Antibody substitutions against the chaperone NapD

The target is NapD from Denitratisoma, possibly a single domain of it: MDLVNRSAAFPVIPERQTVNLLSAILLAHPSGLESLRTALMALPGVEVHAASPQGKLIITLETTDDAETMSMFEAIGKMDEVLSATMVYHQTESDPDKEFSYETDAA

The starting antibody Fv, with each chain numbered sequentially, is: VH: QVQLVQSGAEVKKPGASVKVSCKASGYTFTDSVIHWVRQAPGQGLEWMGWIAPKIDLTNFAQIFQGRVTLTRDTSISTAYMDLNRLKSDDTAVYYCARRFASYDGGGYRLDEVWGAGTTVTVSS VL: DIQMTQSPSSLSASVGDRVTITCQASQDISSKLNWYQQQPGKAPKLLIYDASSLQTGVPSRFSGSGSGTDFTFTISSLQPEDIGTYYCQQHKRLYTFGGGTKLEIK

Folding the sequences together gives this model.
């Protein structure tokens, strides 16, 4: 017996989609890398795209507004494990090698 | 074992405030995020907000903006949820939950542990 | 906030039945959707994270699928201990729970 409801779904009123995306490169002590990845992965809206053994991480922050995004970026930059945080804006295209979907350390 | 122990039940009058505590044990308190979720009698789950204890960063559901405050004391591994200007429809069980994300070389993992809940009753 | 529409709101099924629950997001949430089980009188329990990843210790009869706005949770063969209310939750931007699906065993 298939219990999937066959009733028409109620209309969902679309919300206006707000996208606020920040890309950043973090440098961290190699000894603090796993602790930093754990802390970053716990933060809602944060994605870790790459992390090298040398302590270079590529992350994105996606939130609903600029103030929240900047507050989060500033807080991340203050973590003990983070040596530097560099904001990178690429609103149109990523690195061409990245567009070919290779999963490599971002050296 | 990871455990979240919440403070006891509260009875409040409309207009008052309540502070619920969530004491963590069995893990490094600053390595994860604490979420607060409530559930009114016979109703569904309603997310309230989260706090990242390591950096004292918070965020809230829109309907709680200005009424809820999330704090923590890292020296005693405890998170707090304050809700002010209480109304009768704030009567609910309030849960804290620890969300922990890790990568162990073999893949991504997510783990959650929930407190047993704190009943808050708001009545005249 | 991203709204989550969960259906059905309740259902009743027999042991051994295939059970399907759906969630629809008001906007694209990629695969950032979790499924929870809440048994009567207990705190919620995470079953599936990020649409299809099974939490450790969760029986393989539970599964999830979908991406974008449409998500499906399935119990392949219902067991007596699966009674409870099931919730989806998006975590793409903040957090939002669906309205829940109360599952009863005939």
């Amino acid at each position: 017996m298939d219990l999937v409801n066959r009733s028409a779904a109620f209309p969902v009123i679309p919300e206006r989609q707000t996208v606020n995306l920040l890309s950043a490169i973090l440098l961290a002590h190699p000894s603090g890398l796993e602790s930093l990845r754990t802390a970053l992965m716990a933060l809602p809206g944060v994605e870790v795209h790459a992390a090298s053994p040398q302590g270079k991480l590529i992350i994105t922050l996606e939130t609903t507004d600029d103030a929240e995004t900047m507050s989060m970026f500033e807080a991340i930059g203050k973590m003990d494990e983070v040596l530097s945080a560099t904001m990178v804006y690429h609103q149109t295209e990523s690195d061409p090698d990245k567009e070919f979907s290779y999963e490599t350390d971002a050296a | 074992q990871v455990q979240l122990v919440q403070s006891g039940a509260e009875v409040k009058k409309p207009g008052a405030s309540v502070k619920v505590s969530c004491k963590a044990s069995g893990y490094t308190f600053t390595d994860s995020v604490i979420h607060w979720v409530r559930q009114a009698p016979g109703q569904g789950l309603e997310w309230m907000g989260w706090i990242a204890p390591k950096i004292d960063l918070t965020n809230f559901a829109q309907i709680f903006q200005g009424r809820v405050t999330l704090t923590r004391d890292t020296s005693i591994s405890t998170a707090y949820m304050d809700l002010n200007r209480l109304k009768s429809d704030d009567t609910a069980v309030y849960y804290c939950a620890r969300r922990f994300a890790s990568y162990d070389g073999g893949g991504y993992r997510l783990d959650e542990v929930w407190g047993a809940g704190t009943t808050v009753t708001v009545s005249s | 906030d991203i709204q989550m529409t969960q259906s059905p709101s309740s259902l009743s099924a027999s042991v051994g039945d295939r059970v399907t629950i759906t969630c629809q997001a008001s906007q694209d949430i990629s695969s950032k959707l979790n499924w929870y089980q809440q048994q009567p009188g207990k705190a919620p329990k995470l079953l599936i994270y990020d649409a299809s990843s099974l939490q450790t210790g969760v029986p393989s009869r539970f599964s999830g699928s979908g991406s974008g706005t449409d998500f499906t949770f399935t119990i392949s063969s219902l067991q007596p201990e699966d009674i409870g209310t099931y919730y989806c939750q998006q975590h793409k931007r903040l957090y939002t729970f669906g309205g829940g699906t109360k599952l009863e065993i005939k």

All structures and outcomes here come from computer prediction, not measurement, and real binding may differ.

What does heavy I55L do? The starting antibody, our first template, has no reliable pose, so I55 in CDR-H2 has no assignable partners. Computed binding goes down. Leucine moves the branch of the side chain, but the pose remains too uncertain to show why that matters.

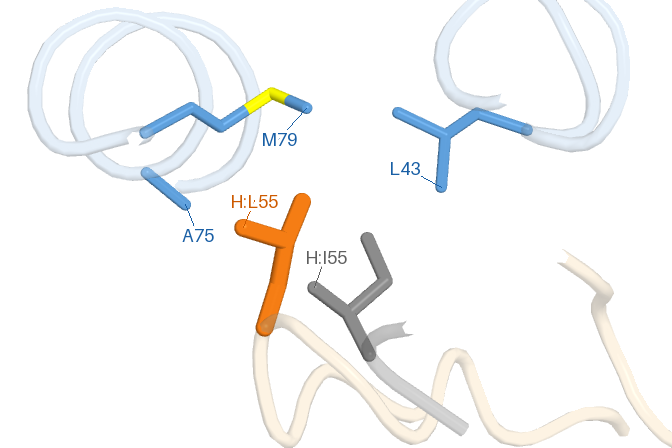
Heavy I55L near target L43, A75 and M79, with the old side chain gray, the new one orange and target residues blue. Dashes in these pictures mark polar contacts in a single prediction; some don't hold up in repeat predictions, and the text doesn't count them.

And heavy I55T, at the same unplaced position? Again computed binding goes down, with no settled pose. Threonine keeps isoleucine's branching but is smaller and polar. Both results would fit a preference for isoleucine's greasy bulk and shape, though no contacts confirm it.

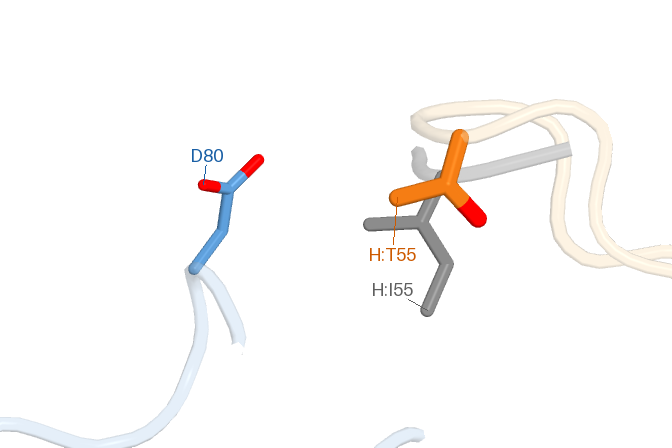
Heavy I55T near target D80, with the old binder overlaid on the new pose.

How does heavy W50M fare? W50, also in CDR-H2, has no dependable contacts in the template. The substitution sends computed binding down. A flexible chain replaces a broad, rigid ring, but the docking is still too doubtful to explain the loss.

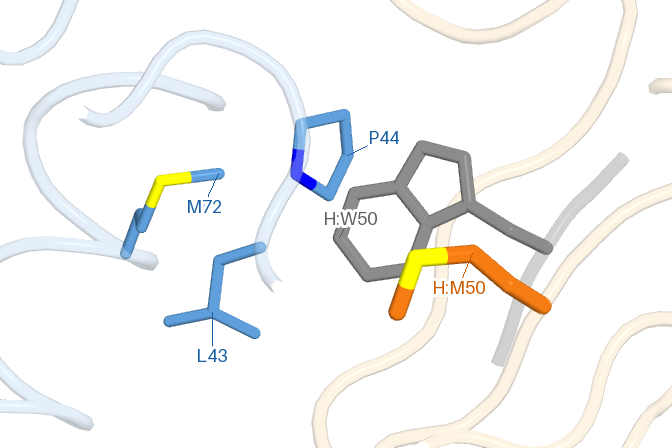
Heavy W50M near target L43, P44 and M72.

What about light K92H in CDR-L3? What K92 touches is likewise unknown. Computed binding goes down, and the pose stays unresolved. Histidine is shorter and mostly uncharged, so lost reach or charge is a possible cause.

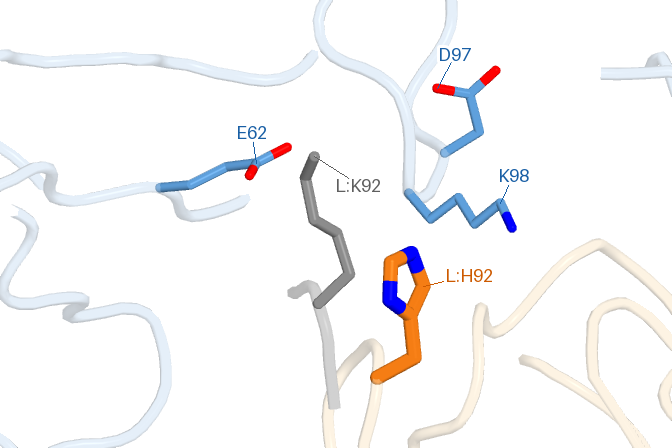
Light K92H near target E62, D97 and K98.

What comes of heavy D31S? D31 lies in CDR-H1, with no trustworthy partners. With serine, computed binding goes down. A negative charge is gone, but without a credible pose the result is unexplained, and the starting antibody remains the template.

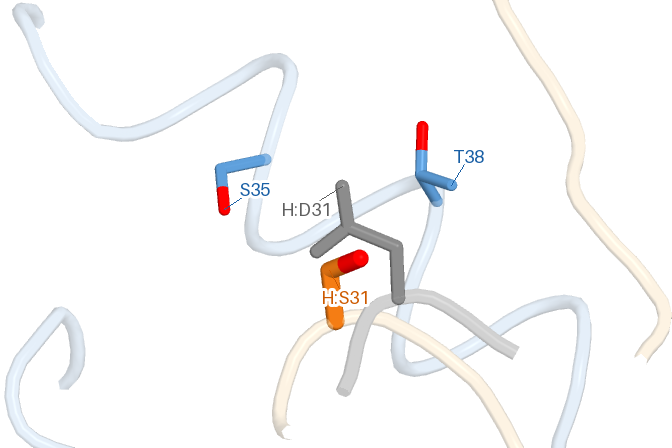
Heavy D31S near target S35 and T38.

What happens when heavy A101S and light K92R come together? Neither old residue, in CDR-H3 and CDR-L3 respectively, has established contacts. Computed binding goes up, and the pair enters the template. A defined pose emerges, in which heavy S101 grazes target M41 and light R92 forms a salt bridge with target E62. Arginine's broad charged tip suits a carboxylate, but this design alone cannot divide the credit.

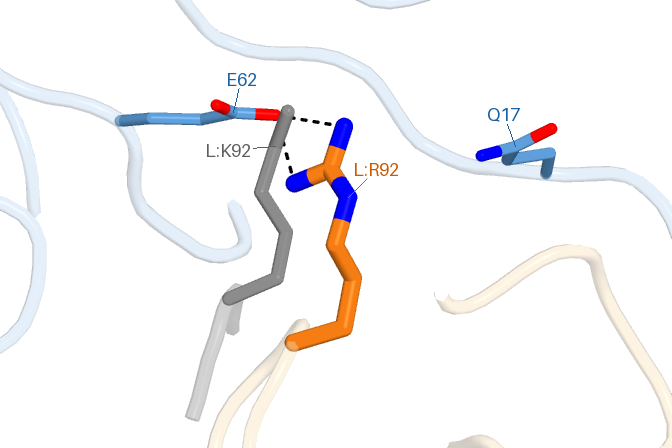
Light K92R near target Q17 and E62.

What is the effect of light L94R? In CDR-L3, L94 rests against target T64. Up goes computed binding, and R94 is carried forward. It keeps the T64 contact and adds a salt bridge to target E68. Arginine's long stem can probably pack as leucine does while delivering a positive charge to this acidic area.

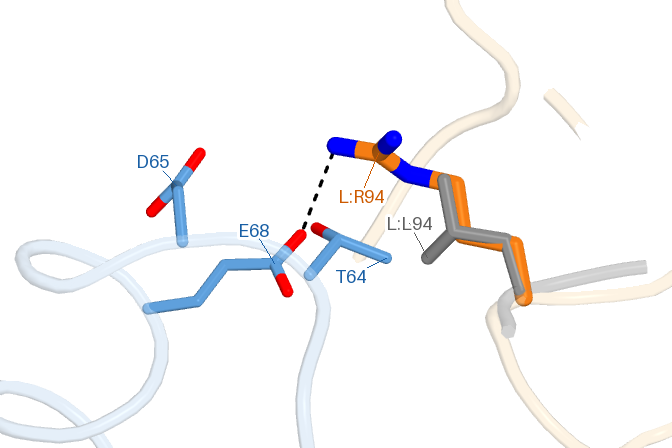
Light L94R near target T64, D65 and E68.

How does the template respond to light R92S? R92 both lies against target E62 and pairs with its charge. Computed binding goes down. Serine makes no lasting contact with the target, presumably because it is too short and carries no charge.

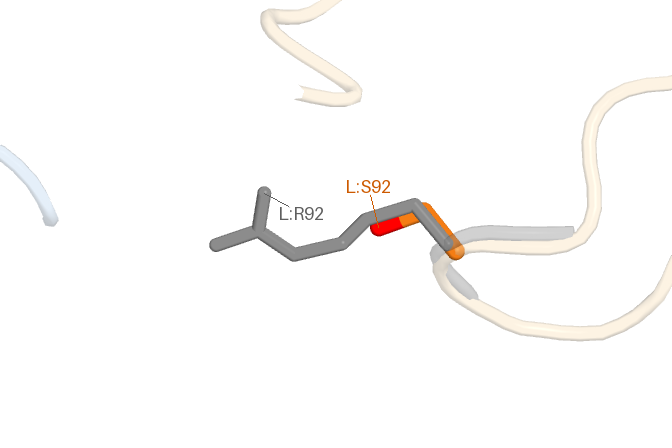
Light R92S, with the old binder overlaid on the new pose and no target residue near enough to draw.

And light R92K, which puts another positive side chain in place of the arginine engaging target E62? Computed binding goes down here too. Lysine keeps the salt bridge but loses the packing against E62, and the pose shifts, bringing heavy W50 against target L43 and light R93 against target T63. Charge alone seems insufficient, and arginine's flat tip may supply the better fit. This suggests that K92R contributes to the earlier paired gain.

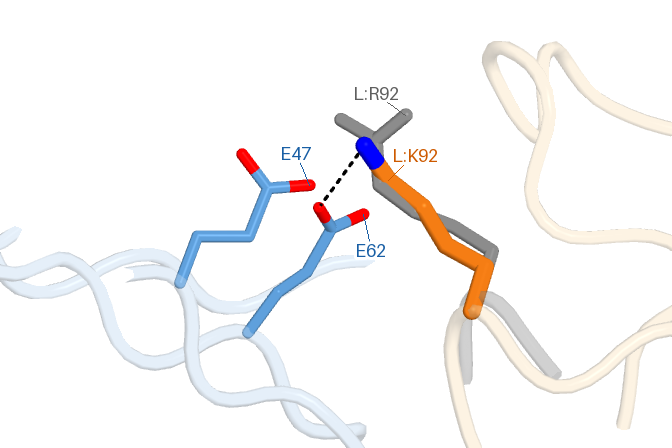
Light R92K near target E47 and E62, with the old binder overlaid on the new pose.

What does light R94Q change? R94 leans on target T64 and bridges to target E68. With glutamine, computed binding goes down. The salt bridge disappears and T64 is only brushed. Since leucine also trails arginine, this position appears to favor length combined with positive charge.

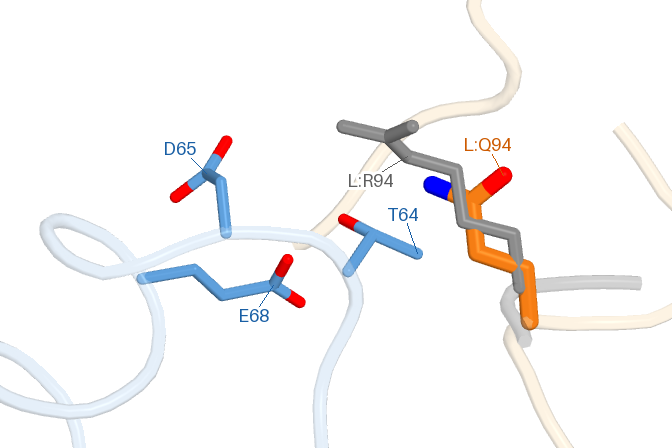
Light R94Q near target T64, D65 and E68.

What follows from heavy N59L? N59, in CDR-H2, forms a hydrogen bond with target E68. The result is that computed binding goes down. Leucine merely sits against E68, although light R94 gains a hydrogen bond to target T64. Trading a polar partner for hydrocarbon beside a carboxylate is the likely cost.

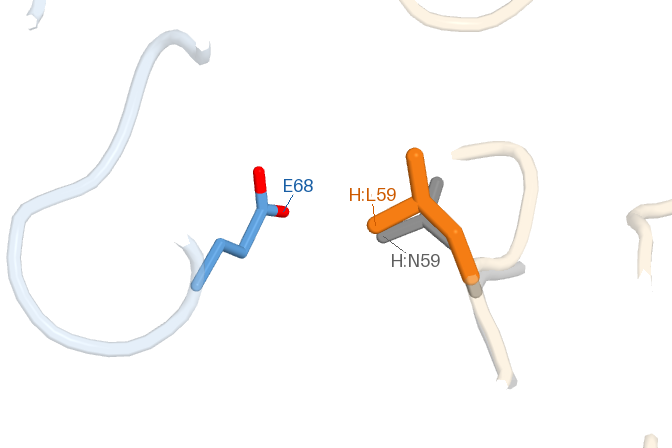
Heavy N59L near target E68.

Where does light R92A lead? The template still has R92 packed against and salt-bridged to target E62. Computed binding goes down sharply. Alanine holds no steady contact, probably lacking both reach and charge. Serine loses the same interactions, so the contacts do not explain why alanine costs so much more.

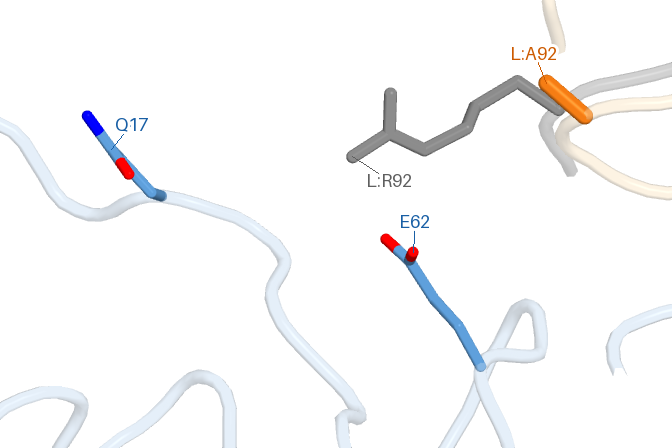
Light R92A near target Q17 and E62.

How do heavy D31W and light R93H work together? Heavy D31 touches target T38, while light R93, in CDR-L3, packs against target T18 and T64 and hydrogen-bonds to the T18 backbone. Computed binding goes down for the pair. Heavy W31 covers target S35 and T38, and heavy V33 meets target L43. Light H93 gives up target T18, lies against T63 and T64, and hydrogen-bonds to T64 and E68. These new contacts do not account for the decline, and neither substitution can be blamed alone.

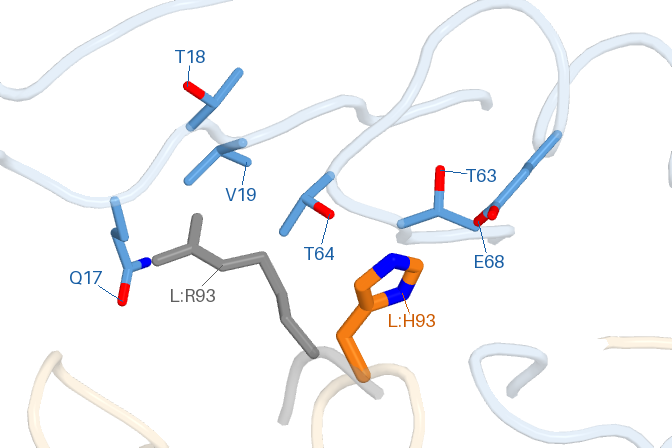
Light R93H near target Q17, T18, V19, T63, T64 and E68.

What about light R93L by itself? It replaces the same arginine, with its contacts to target T18 and T64 and its bond to the T18 backbone. Computed binding goes up by a wide margin, and L93 joins the template. Leucine nestles among target Q17, V19, E62, T63 and T64. Light D1 and Q27 gain hydrogen bonds to target Q17, with Q27 also packing against it, while light Y95 loses touch with target P44. A compact nonpolar side chain probably fits against V19 and the carbon portions of its polar neighbors, letting the light chain settle closer.

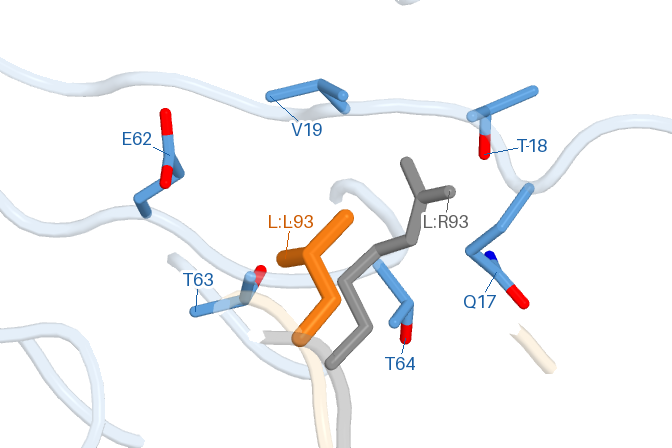
Light R93L near target Q17, T18, V19, E62, T63 and T64.

What does heavy Y103E do? Y103, in CDR-H3, lies against target M41. Computed binding stays about level, and the template keeps tyrosine. Glutamate still touches M41, while heavy V33, heavy F100 and light Y95 pick up target L43, T38 and P44, respectively. Either the ring is dispensable or those contacts offset its loss.

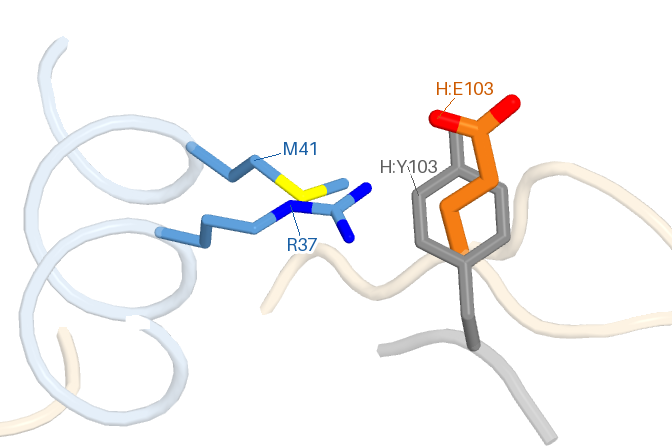
Heavy Y103E near target R37 and M41.

Which design is best overall? It carries heavy A101S and light K92R/R93L/L94R, with a confidently modelled interface and computed binding far above the start.

Its sequence is: VH: QVQLVQSGAEVKKPGASVKVSCKASGYTFTDSVIHWVRQAPGQGLEWMGWIAPKIDLTNFAQIFQGRVTLTRDTSISTAYMDLNRLKSDDTAVYYCARRFSSYDGGGYRLDEVWGAGTTVTVSS VL: DIQMTQSPSSLSASVGDRVTITCQASQDISSKLNWYQQQPGKAPKLLIYDASSLQTGVPSRFSGSGSGTDFTFTISSLQPEDIGTYYCQQHRLRYTFGGGTKLEIK

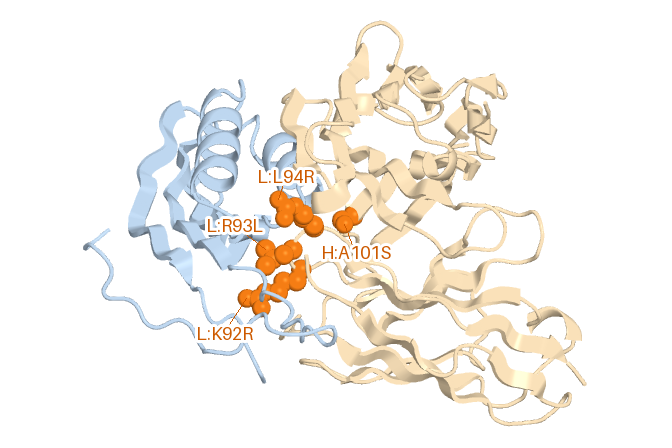
The final complex, with the target pale blue, the binder pale orange and side chains that differ from the start as orange spheres.

What does this target want from a binder? The predictions favor an arginine, leucine, arginine run at light 92 to 94. R92 pairs with target E62, and L93 fills the site beside target V19. R94 packs against and hydrogen-bonds to target T64, though its salt bridge to E68 is absent from the final model. Light K32 adds a salt bridge to target E47, and light D1, S26, Q27 and D28 engage the target loops around R16, Q17 and D97.

In the heavy chain, the predictions favor keeping N59 as a polar partner for target E68. W50, I55 and L57 cover a largely hydrophobic patch that includes target L43, P44, M72, A75 and M79, while K54 pairs with target E81. S101, Y103 and Y108 meet target M41, and position 103 also tolerates glutamate.

The predictions argue against small residues or lysine at light 92, arginine at light 93, leucine or glutamine at light 94, and leucine at heavy 59. Evidence against changing heavy D31, W50 or I55 is weaker, coming from uncertain poses or a paired substitution.